# Fitting a helical minibinder to a TOBE domain

How does a small helical protein grip a surface where greasy side chains lie among positive charges and exposed backbone groups? That is the problem posed by this TOBE domain-containing protein from a Candidatus Competibacteraceae bacterium. Nothing here is measured: structures and binding outcomes alike are predictions.

Target sequence: MKISARNQFKGRATVLHIGKINADVSVDIGGGDRITASITSKSLEYLGIRDGVDVYALVKASSVMVMAAGTPLRLSARNQLRGIVVKCQKGTVNSEVAIQLAGGETMTAIITNESMDALELSEGTEAIAVFKSTGVILGVTL

Starting binder: SSEREELLTILSILFNNFMANKGENERIDKALERLEKMLKNPEGASEEEMIDLIMDAMDAYDEFMEEEEKKEKQ

Predicted starting complex, target first:
């Protein structure tokens, strides 16, 4: 269970904006989905991230919020990925929810049992995974 | 095992990211020391120890990026 506490995606980077301190990077993870990351400009330079570079995107499962697909709400969070729930598992205090994205990859969220109940989630439910761009860690491999 | 290899890949990603920001934040620098030690002698660490370090490092990163976001807006 501890291994599922994080999400790892491979994708191709596109640099959207380079600010004075931070840069915005879009990662194409397939299936029509993109993850937006806000990293330091130092990280962008040090890691050699530029258009077309293959990267890993890491996201903590506890940083992922879940919304019902029909929620009439606009959010400031830069990442809102739609998918289908393929696993719901309640623990003592928190629940694990796995949402399968269009490209076949799975986004795992750790949410409270209260949230799980309120959202009425079950396998087959359409849901939206929501997380901040600053919560996305980018990396490259050799 | 393939699980250990995946954990080592994540640790390497975190290490390289944290190296880019070395000297900018005390929690980042402390996590970086732990990451370097782990990667130099991975056979001495359990998967639980690797997972714990990964989670601690990701928490430090979140805190650091909150600070960096504030600086950008000022």
């Amino acid at each position: 269970m501890k291994i599922s506490a994080r999400n790892q995606f491979k994708g191709r980077a596109t640099v959207l904006h380079i600010g004075k301190i931070n840069a915005d990077v879009s990662v194409d993870i397939g299936g029509g989905d993109r993850i937006t990351a806000s990293i330091t400009s130092k990280s962008l330079e040090y890691l050699g991230i530029r258009d077309g570079v293959d990267v890993y995107a890491l996201v903590k499962a506890s940083s992922v919020m879940v919304m019902a697909a029909g929620t009439p709400l606009r959010l400031s969070a830069r990442n809102q990925l739609r998918g289908i729930v393929v696993k719901c598992q309640k623990g003592t205090v928190n629940s694990e929810v796995a949402i399968q994205l269009a490209g076949g990859e799975t986004m795992t969220a750790i949410i409270t049992n209260e949230s799980m109940d309120a959202l009425e989630l079950s396998e087959g439910t359409e849901a939206i995974a929501v997380f901040k761009s600053t919560g996305v860690i980018l990396g490259v491999t050799l | 095992s393939s699980e250990r290899e995946e954990l080592l890949t994540i640790l390497s990603i975190l290490f390289n990211n944290f190296m880019a920001n070395k000297g900018e934040n005390e929690r980042i620098d402390k996590a970086l020391e732990r990451l370097e030690k782990m990667l130099k002698n991975p056979e001495g660490a359990s998967e639980e120890e690797m997972i714990d370090l990964i989670m601690d490092a990701m928490d430090a990163y979140d805190e650091f990026m909150e600070e960096e976001e504030k600086k950008e807006k000022q």

The binder meets the target mainly through its first and third helices. Each round mutates the parent, meaning the best design so far, and the parent changes only when a variant ranks better.

## The first helix and the target's helical edge

The binder's Asn16, in the first helix, only grazes target Tyr46, Leu47 and Val140. What does Asn16Gln do? It ranks better and becomes the parent. Gln16 packs against target Leu47 and hydrogen-bonds to the backbone of Val140, probably because the extra methylene brings its amide within reach.

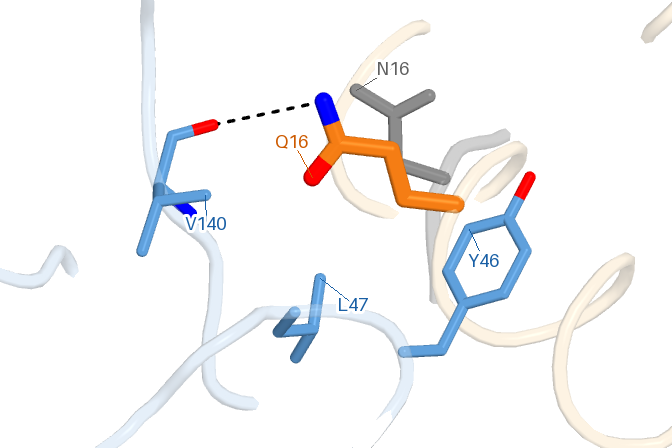
Asn16Gln beside target Tyr46, Leu47 and Val140, with the old side chain gray, the new one orange and the target's residues blue. Here and below, any dashes link polar atoms that lie close in one sampled model; the description keeps to bonds found in a majority of the models.

Further along, binder Met19 rests on target Tyr46, and binder Asn21 hydrogen-bonds to target Thr40 and Ser43. How do Met19Phe and Asn21Asp fare together? They rank far worse. Both positions keep their partners, so the contacts leave the drop unexplained.

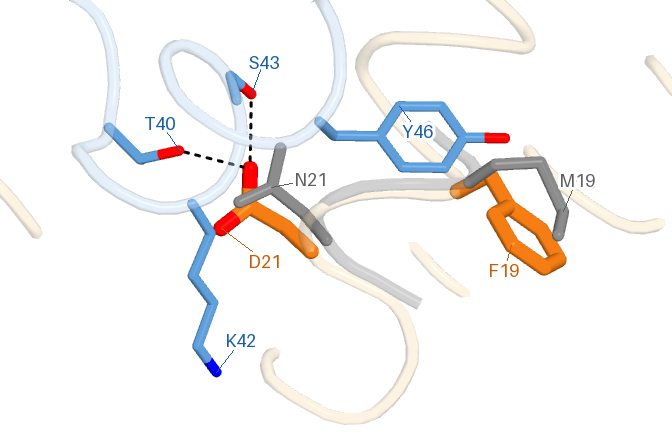
Asn21Asp and Met19Phe with target Thr40, Lys42, Ser43 and Tyr46.

## The third helix and the flanking positions

In the binder's third helix, Asp52 and Asp62 pair with target Lys2 and Lys60, Ile54 has no steady partner, and Glu72 bonds to the backbone of target Ile21 and Asn22. What follows from Asp52Glu, Ile54Trp, Asp62Gln and Glu72Ile? The variant comes out far behind in the prediction. Trp54 reaches target Ser4, Arg6 and Lys60, but both salt bridges and Glu72's hydrogen bonds disappear, losses that may outweigh the added packing.

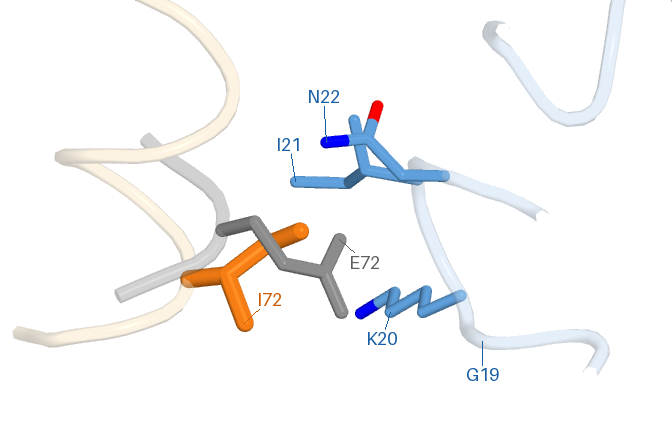
Glu72Ile beside target Gly19, Lys20, Ile21 and Asn22.

What about Asn21Tyr with Asp62Ala, replacing the partner of target Thr40 and Ser43 and a partner of target Lys60? This pair ranks far lower. Tyr21 keeps the bond to Thr40 but only packs on Ser43, and Ala62 loses its salt bridge. Binder Phe64 also leaves Thr40, perhaps displaced by the new ring.

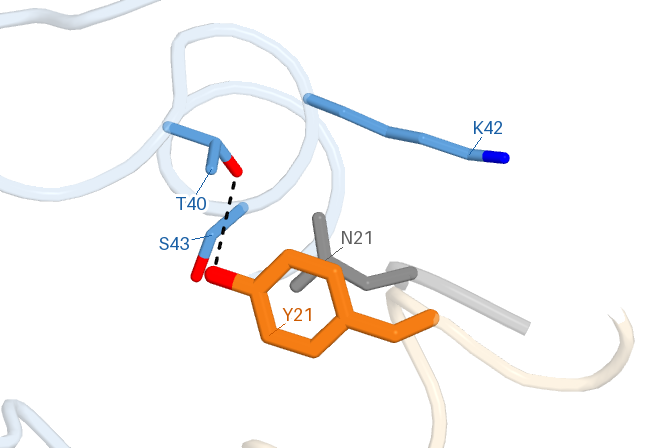
Asn21Tyr with target Thr40, Lys42 and Ser43.

Thr9, in the binder's first helix, has no steady contact. Does Thr9Phe matter? It is predicted to be harmless, with no real gain, and is not kept. The ring lies on target Gln8, Tyr56 and Thr141 while binder Ile13 loses Tyr56, so one contact may simply replace another.

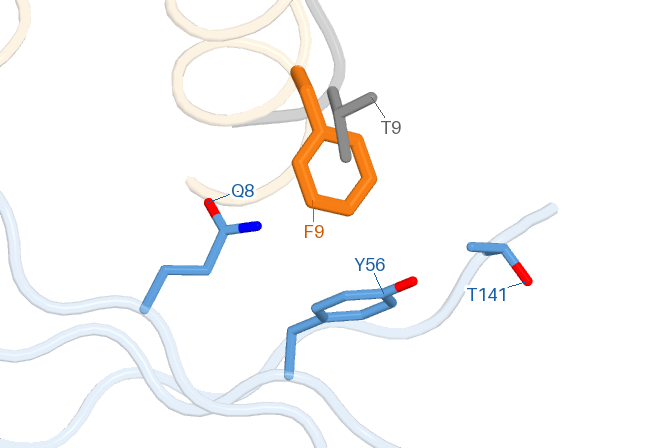
Thr9Phe with target Gln8, Tyr56 and Thr141.

The binder's loop residue Glu24 pairs with target Lys42, and its third-helix Glu69 leans on target Thr134. Where do Glu24Phe and Glu69Ala land? They rank worse. Phe24 packs against the lysine but cannot complement its charge, and Ala69 hardly reaches the target; either could account for the loss.

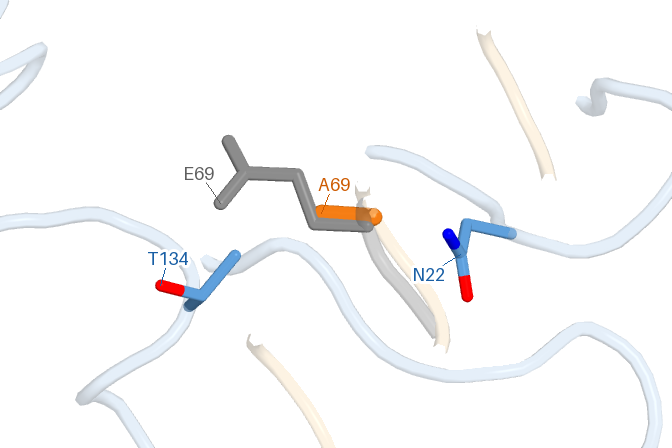
Glu69Ala near target Asn22 and Thr134.

Binder Leu7, in the first helix, brushes target Arg6, while third-helix Asp59 pairs with target Lys60 and Phe64 and Glu69 rest on target Thr40 and Thr134. How does the set Leu7Met, Asp59Trp, Phe64Leu and Glu69Arg compare? It ranks lower. Met7 still only brushes Arg6, Trp59 and Leu64 skim their partners, and Arg69 finds none. The lost salt bridge and thinner packing are plausible causes.

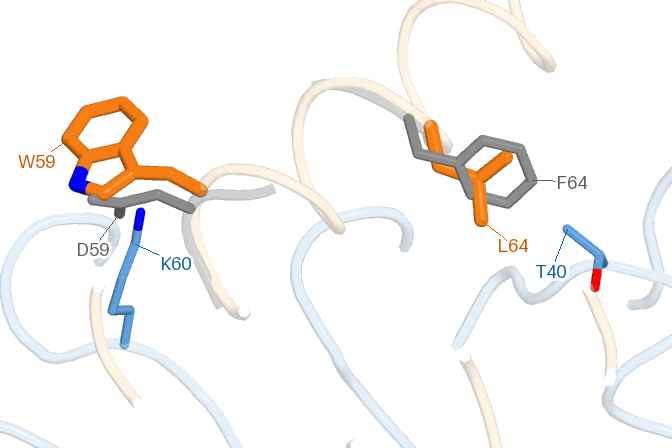
Asp59Trp and Phe64Leu with target Thr40 and Lys60.

## Over the target's strands and loops

Early in the binder's first helix, Leu7 brushes target Arg6, Leu8 and Thr9 lack steady partners, and Ile10 packs on target Arg6 and Leu58. What happens with Leu7Asp, Leu8Ile, Thr9Phe and Ile10Ser? The variant comes out ahead in the prediction, and all four mutations pass into the new parent.

Asp7 takes over the salt bridge to Arg6 from binder Glu6, and Ser10 hydrogen-bonds to the same arginine. Ile8 remains uninvolved, and Phe9 sits as it did alone, when it brought no gain. Better polar surroundings for Arg6 are a likely explanation, though no single mutation can claim the credit.

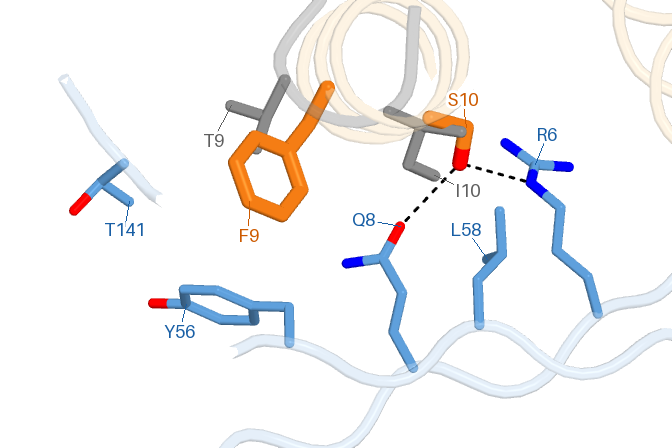
Ile10Ser and Thr9Phe with target Arg6, Gln8, Tyr56, Leu58 and Thr141.

In the same binder helix, Ile13 covers target Gly139, and Ala20 sits against target Ser43 and Tyr46. What comes of Ile13Ser and Ala20Pro? They rank far worse, and no reliable binding arrangement emerges. Serine offers little nonpolar surface and proline disrupts helical hydrogen bonding, so either may be responsible.

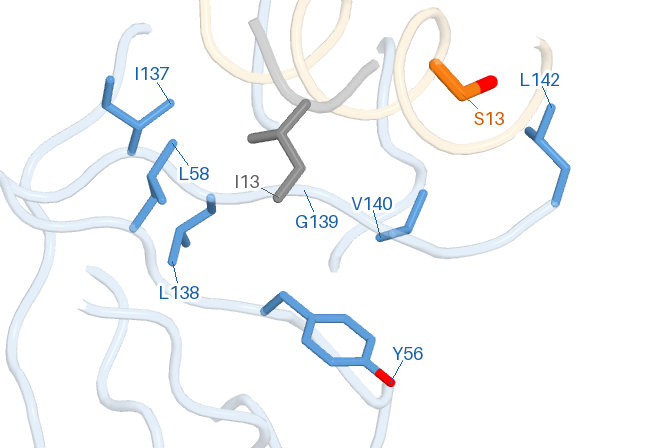
Ile13Ser, laid onto the parent's pose, with target Tyr56, Leu58, Ile137, Leu138, Gly139 and Val140.

Along the binder's third helix, Met55 touches target Ser4 and Lys60, Asp59 pairs with that lysine, Tyr61 packs on target Ile137, and Glu72 bonds to the target backbone from Lys20 to Asn22. How do Met55Gln, Asp59Ala, Tyr61Lys and Glu72Gln perform? They rank far lower, with the binder's placement left uncertain. Removing nonpolar packing and negative charge together probably weakens too much of this face.

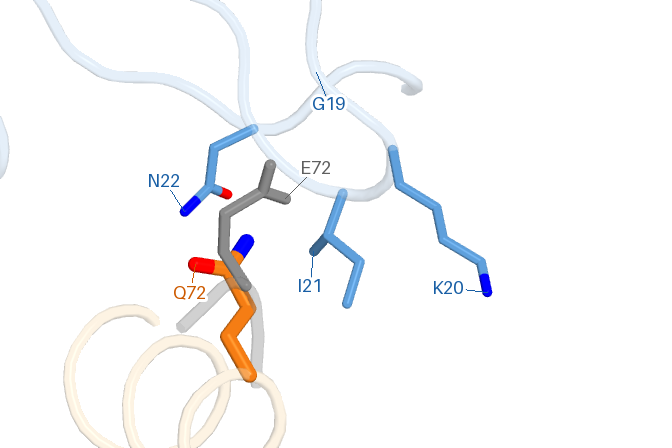
Glu72Gln with target Gly19, Lys20, Ile21 and Asn22.

Binder Gln16 contacts target Leu47 and Val140, Asn21 bonds to target Thr40 and Ser43, third-helix Ile51 grazes target Ser4, and Glu72 holds the target loop. What is the effect of Gln16Phe, Asn21Ser, Ile51His and Glu72Phe? The variant ranks about level, so the parent stays. Ser21 and His51 make only glancing contact, but Phe16 packs on target Leu142 and Phe72 on target Ile21, Asn22 and Thr40. Aromatic packing may compensate for the lost hydrogen bonds.

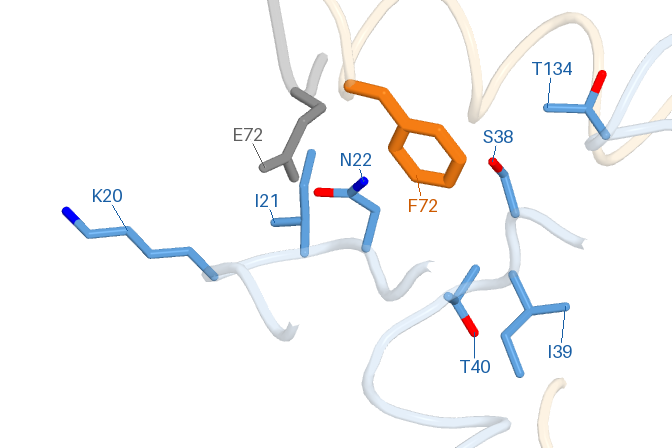
Glu72Phe with target Lys20, Ile21, Asn22, Ser38, Ile39, Thr40 and Thr134.

Binder Met19 rests on target Tyr46 and Met55 on target Ser4 and Lys60; near the chain's end, Lys71 grazes target Ile21 and Glu72 bonds to that loop. What do Met19Lys, Met55Glu, Lys71Glu and Glu72Asn bring? They are predicted to be harmful. Lys19 keeps Tyr46, but Glu55 retains only Ser4 and Glu71 loses contact. Asn72 hardly meets the loop, possibly being too short to provide either bonds or packing.

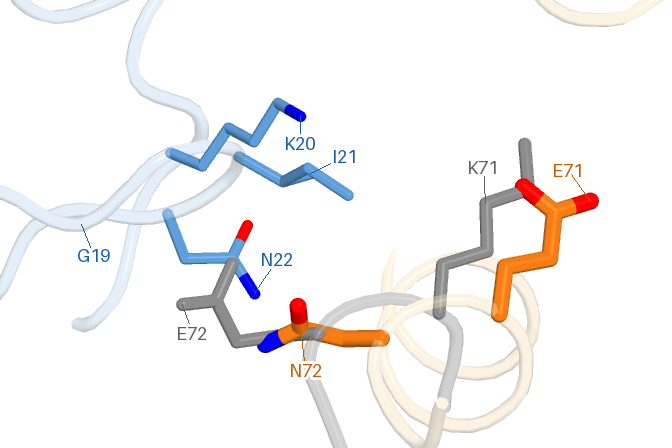
Glu72Asn and Lys71Glu with target Gly19, Lys20, Ile21 and Asn22.

## Along the first helix and its neighbors

Binder Asp7 and Ser10 both engage target Arg6. Where do Asp7Thr and Ser10Gly leave the design? It ranks worse. The salt bridge and hydrogen bond both vanish, and glycine may also loosen the helix.

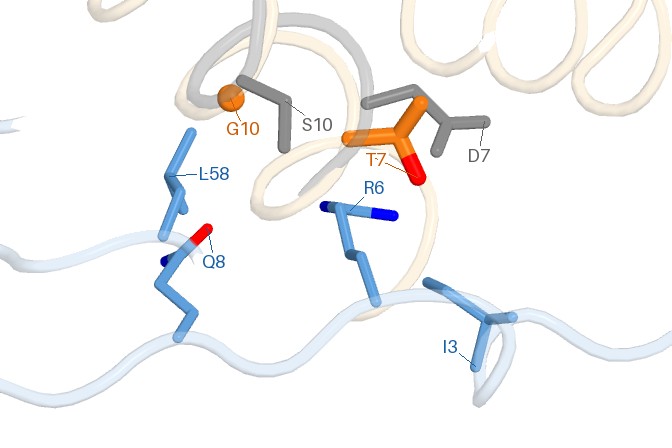
Ser10Gly and Asp7Thr with target Ile3, Arg6, Gln8 and Leu58.

And what of Ser10Ala alone, removing the hydroxyl that bonds to target Arg6? It ranks much the same and is not adopted. Ala10 still packs against the arginine, so the hydrogen bond seems dispensable. The previous loss more likely reflects the missing Asp7 charge, the glycine, or both.

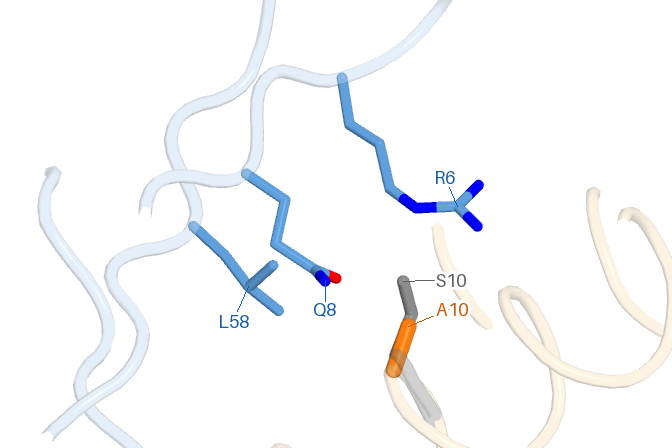
Ser10Ala with target Arg6, Gln8 and Leu58.

Binder Ala20 sits against target Ser43 and Tyr46, while third-helix Glu68 packs on target Ile21 and Thr40. How do Ala20Leu and Glu68Ala turn out? They fall far behind in the prediction. Leu20 keeps its partners and adds a backbone hydrogen bond with target Lys42, but binder Met19 loses Tyr46 and binder Asn17 loses its bond to Ser43, hinting at crowding. Ala68 also gives up its packing, so the cause may be shared.

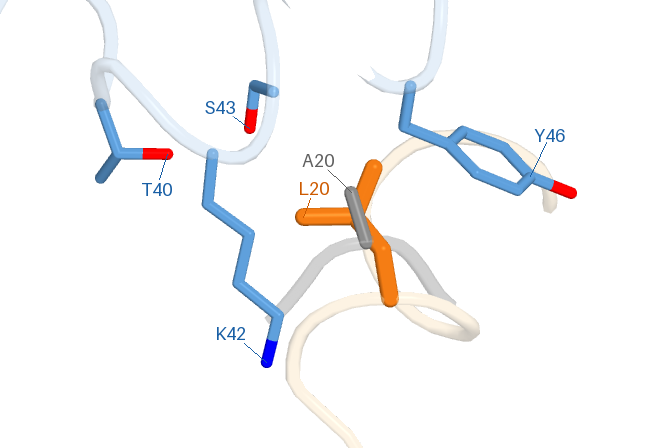
Ala20Leu with target Thr40, Lys42, Ser43 and Tyr46.

In the binder's first helix, Glu6 now only grazes target Arg6, and Phe15 has no steady partner. What do Glu6Asn and Phe15Trp do? The pair ranks higher and becomes the parent. Both new residues touch the target only lightly, Asn6 at Arg6 and Gln8, and Trp15 at Tyr46 and Leu142. Binder Ile13 gains target Leu58 and Gln16 gains target Leu142, so a subtle reseating may help, but the direct contacts explain little.

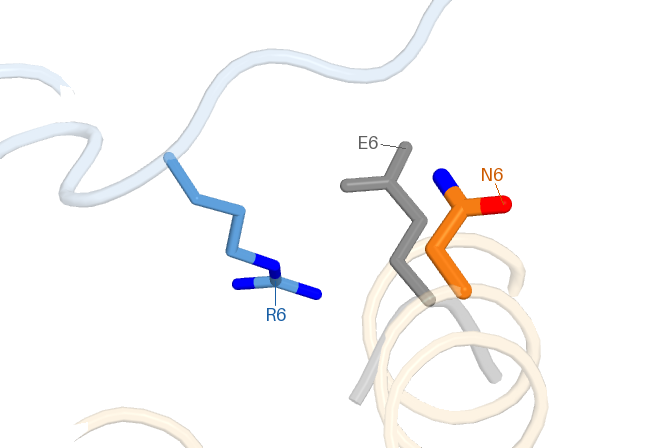
Glu6Asn beside target Arg6.

Binder Ile13 packs on target Leu58 and Gly139, and Glu72 bonds to the backbone of target Ile21 and Asn22. How do Ile13Glu and Glu72Ser compare? They rank far worse, and the prediction finds no trustworthy complex. Burying a carboxylate against a nonpolar patch is probably costly, and serine may fall short of the loop.

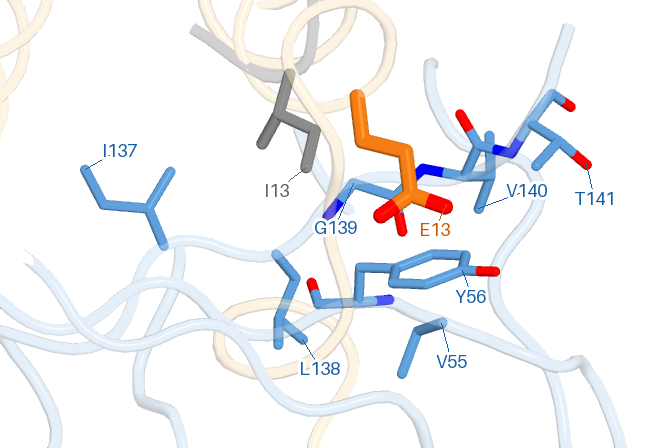
Ile13Glu, laid onto the parent's pose, with target Val55, Tyr56, Ile137, Leu138, Gly139, Val140 and Thr141.

## The interface as a whole

The best design carries Glu6Asn, Leu7Asp, Leu8Ile, Thr9Phe, Ile10Ser, Phe15Trp and Asn16Gln. It ranks far better than the start, with a confidently predicted interface.

Final binder: SSERENDIFSLSILWQNFMANKGENERIDKALERLEKMLKNPEGASEEEMIDLIMDAMDAYDEFMEEEEKKEKQ

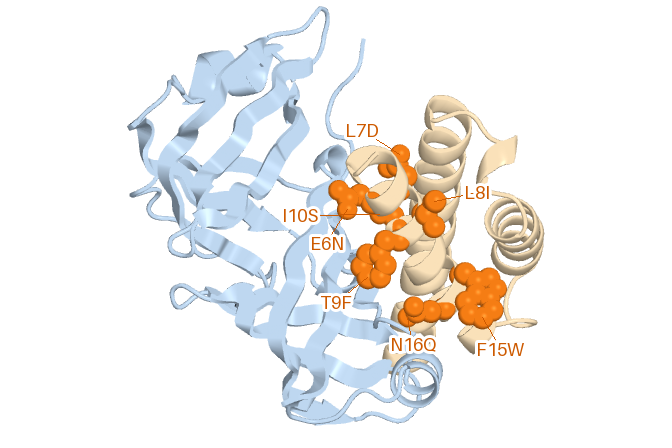
The final complex, with the target pale blue, the binder pale orange and side chains that differ from the start as orange spheres.

The predictions favor a nonpolar center: binder Ile13 over target Leu58 and Gly139, with binder Met58 and Tyr61 against target Ile137, and Met55, Phe64 and Met65 extending the packing. Around it they favor acidic residues facing the target's positive charges, with binder Asp7 at Arg6, Glu24 at Lys42, and Asp59 and Asp62 at Lys60.

At binder position 16, glutamine outranks asparagine, the only gain traced to a single mutation. Position 10 accepts serine or alanine, and position 20 appears to suit a small, helix-friendly residue. Binder Asn21 and Glu72 supply hydrogen bonds, although a variant with Ser21 and Phe72 among its changes holds level.

The changes to avoid are polar residues at binder position 13, proline or leucine at 20, aspartate or tyrosine at 21, short side chains at 72, and loss of the acidic partners. Each warning rests on mutations made in combination, so it describes a predicted tendency rather than an isolated effect.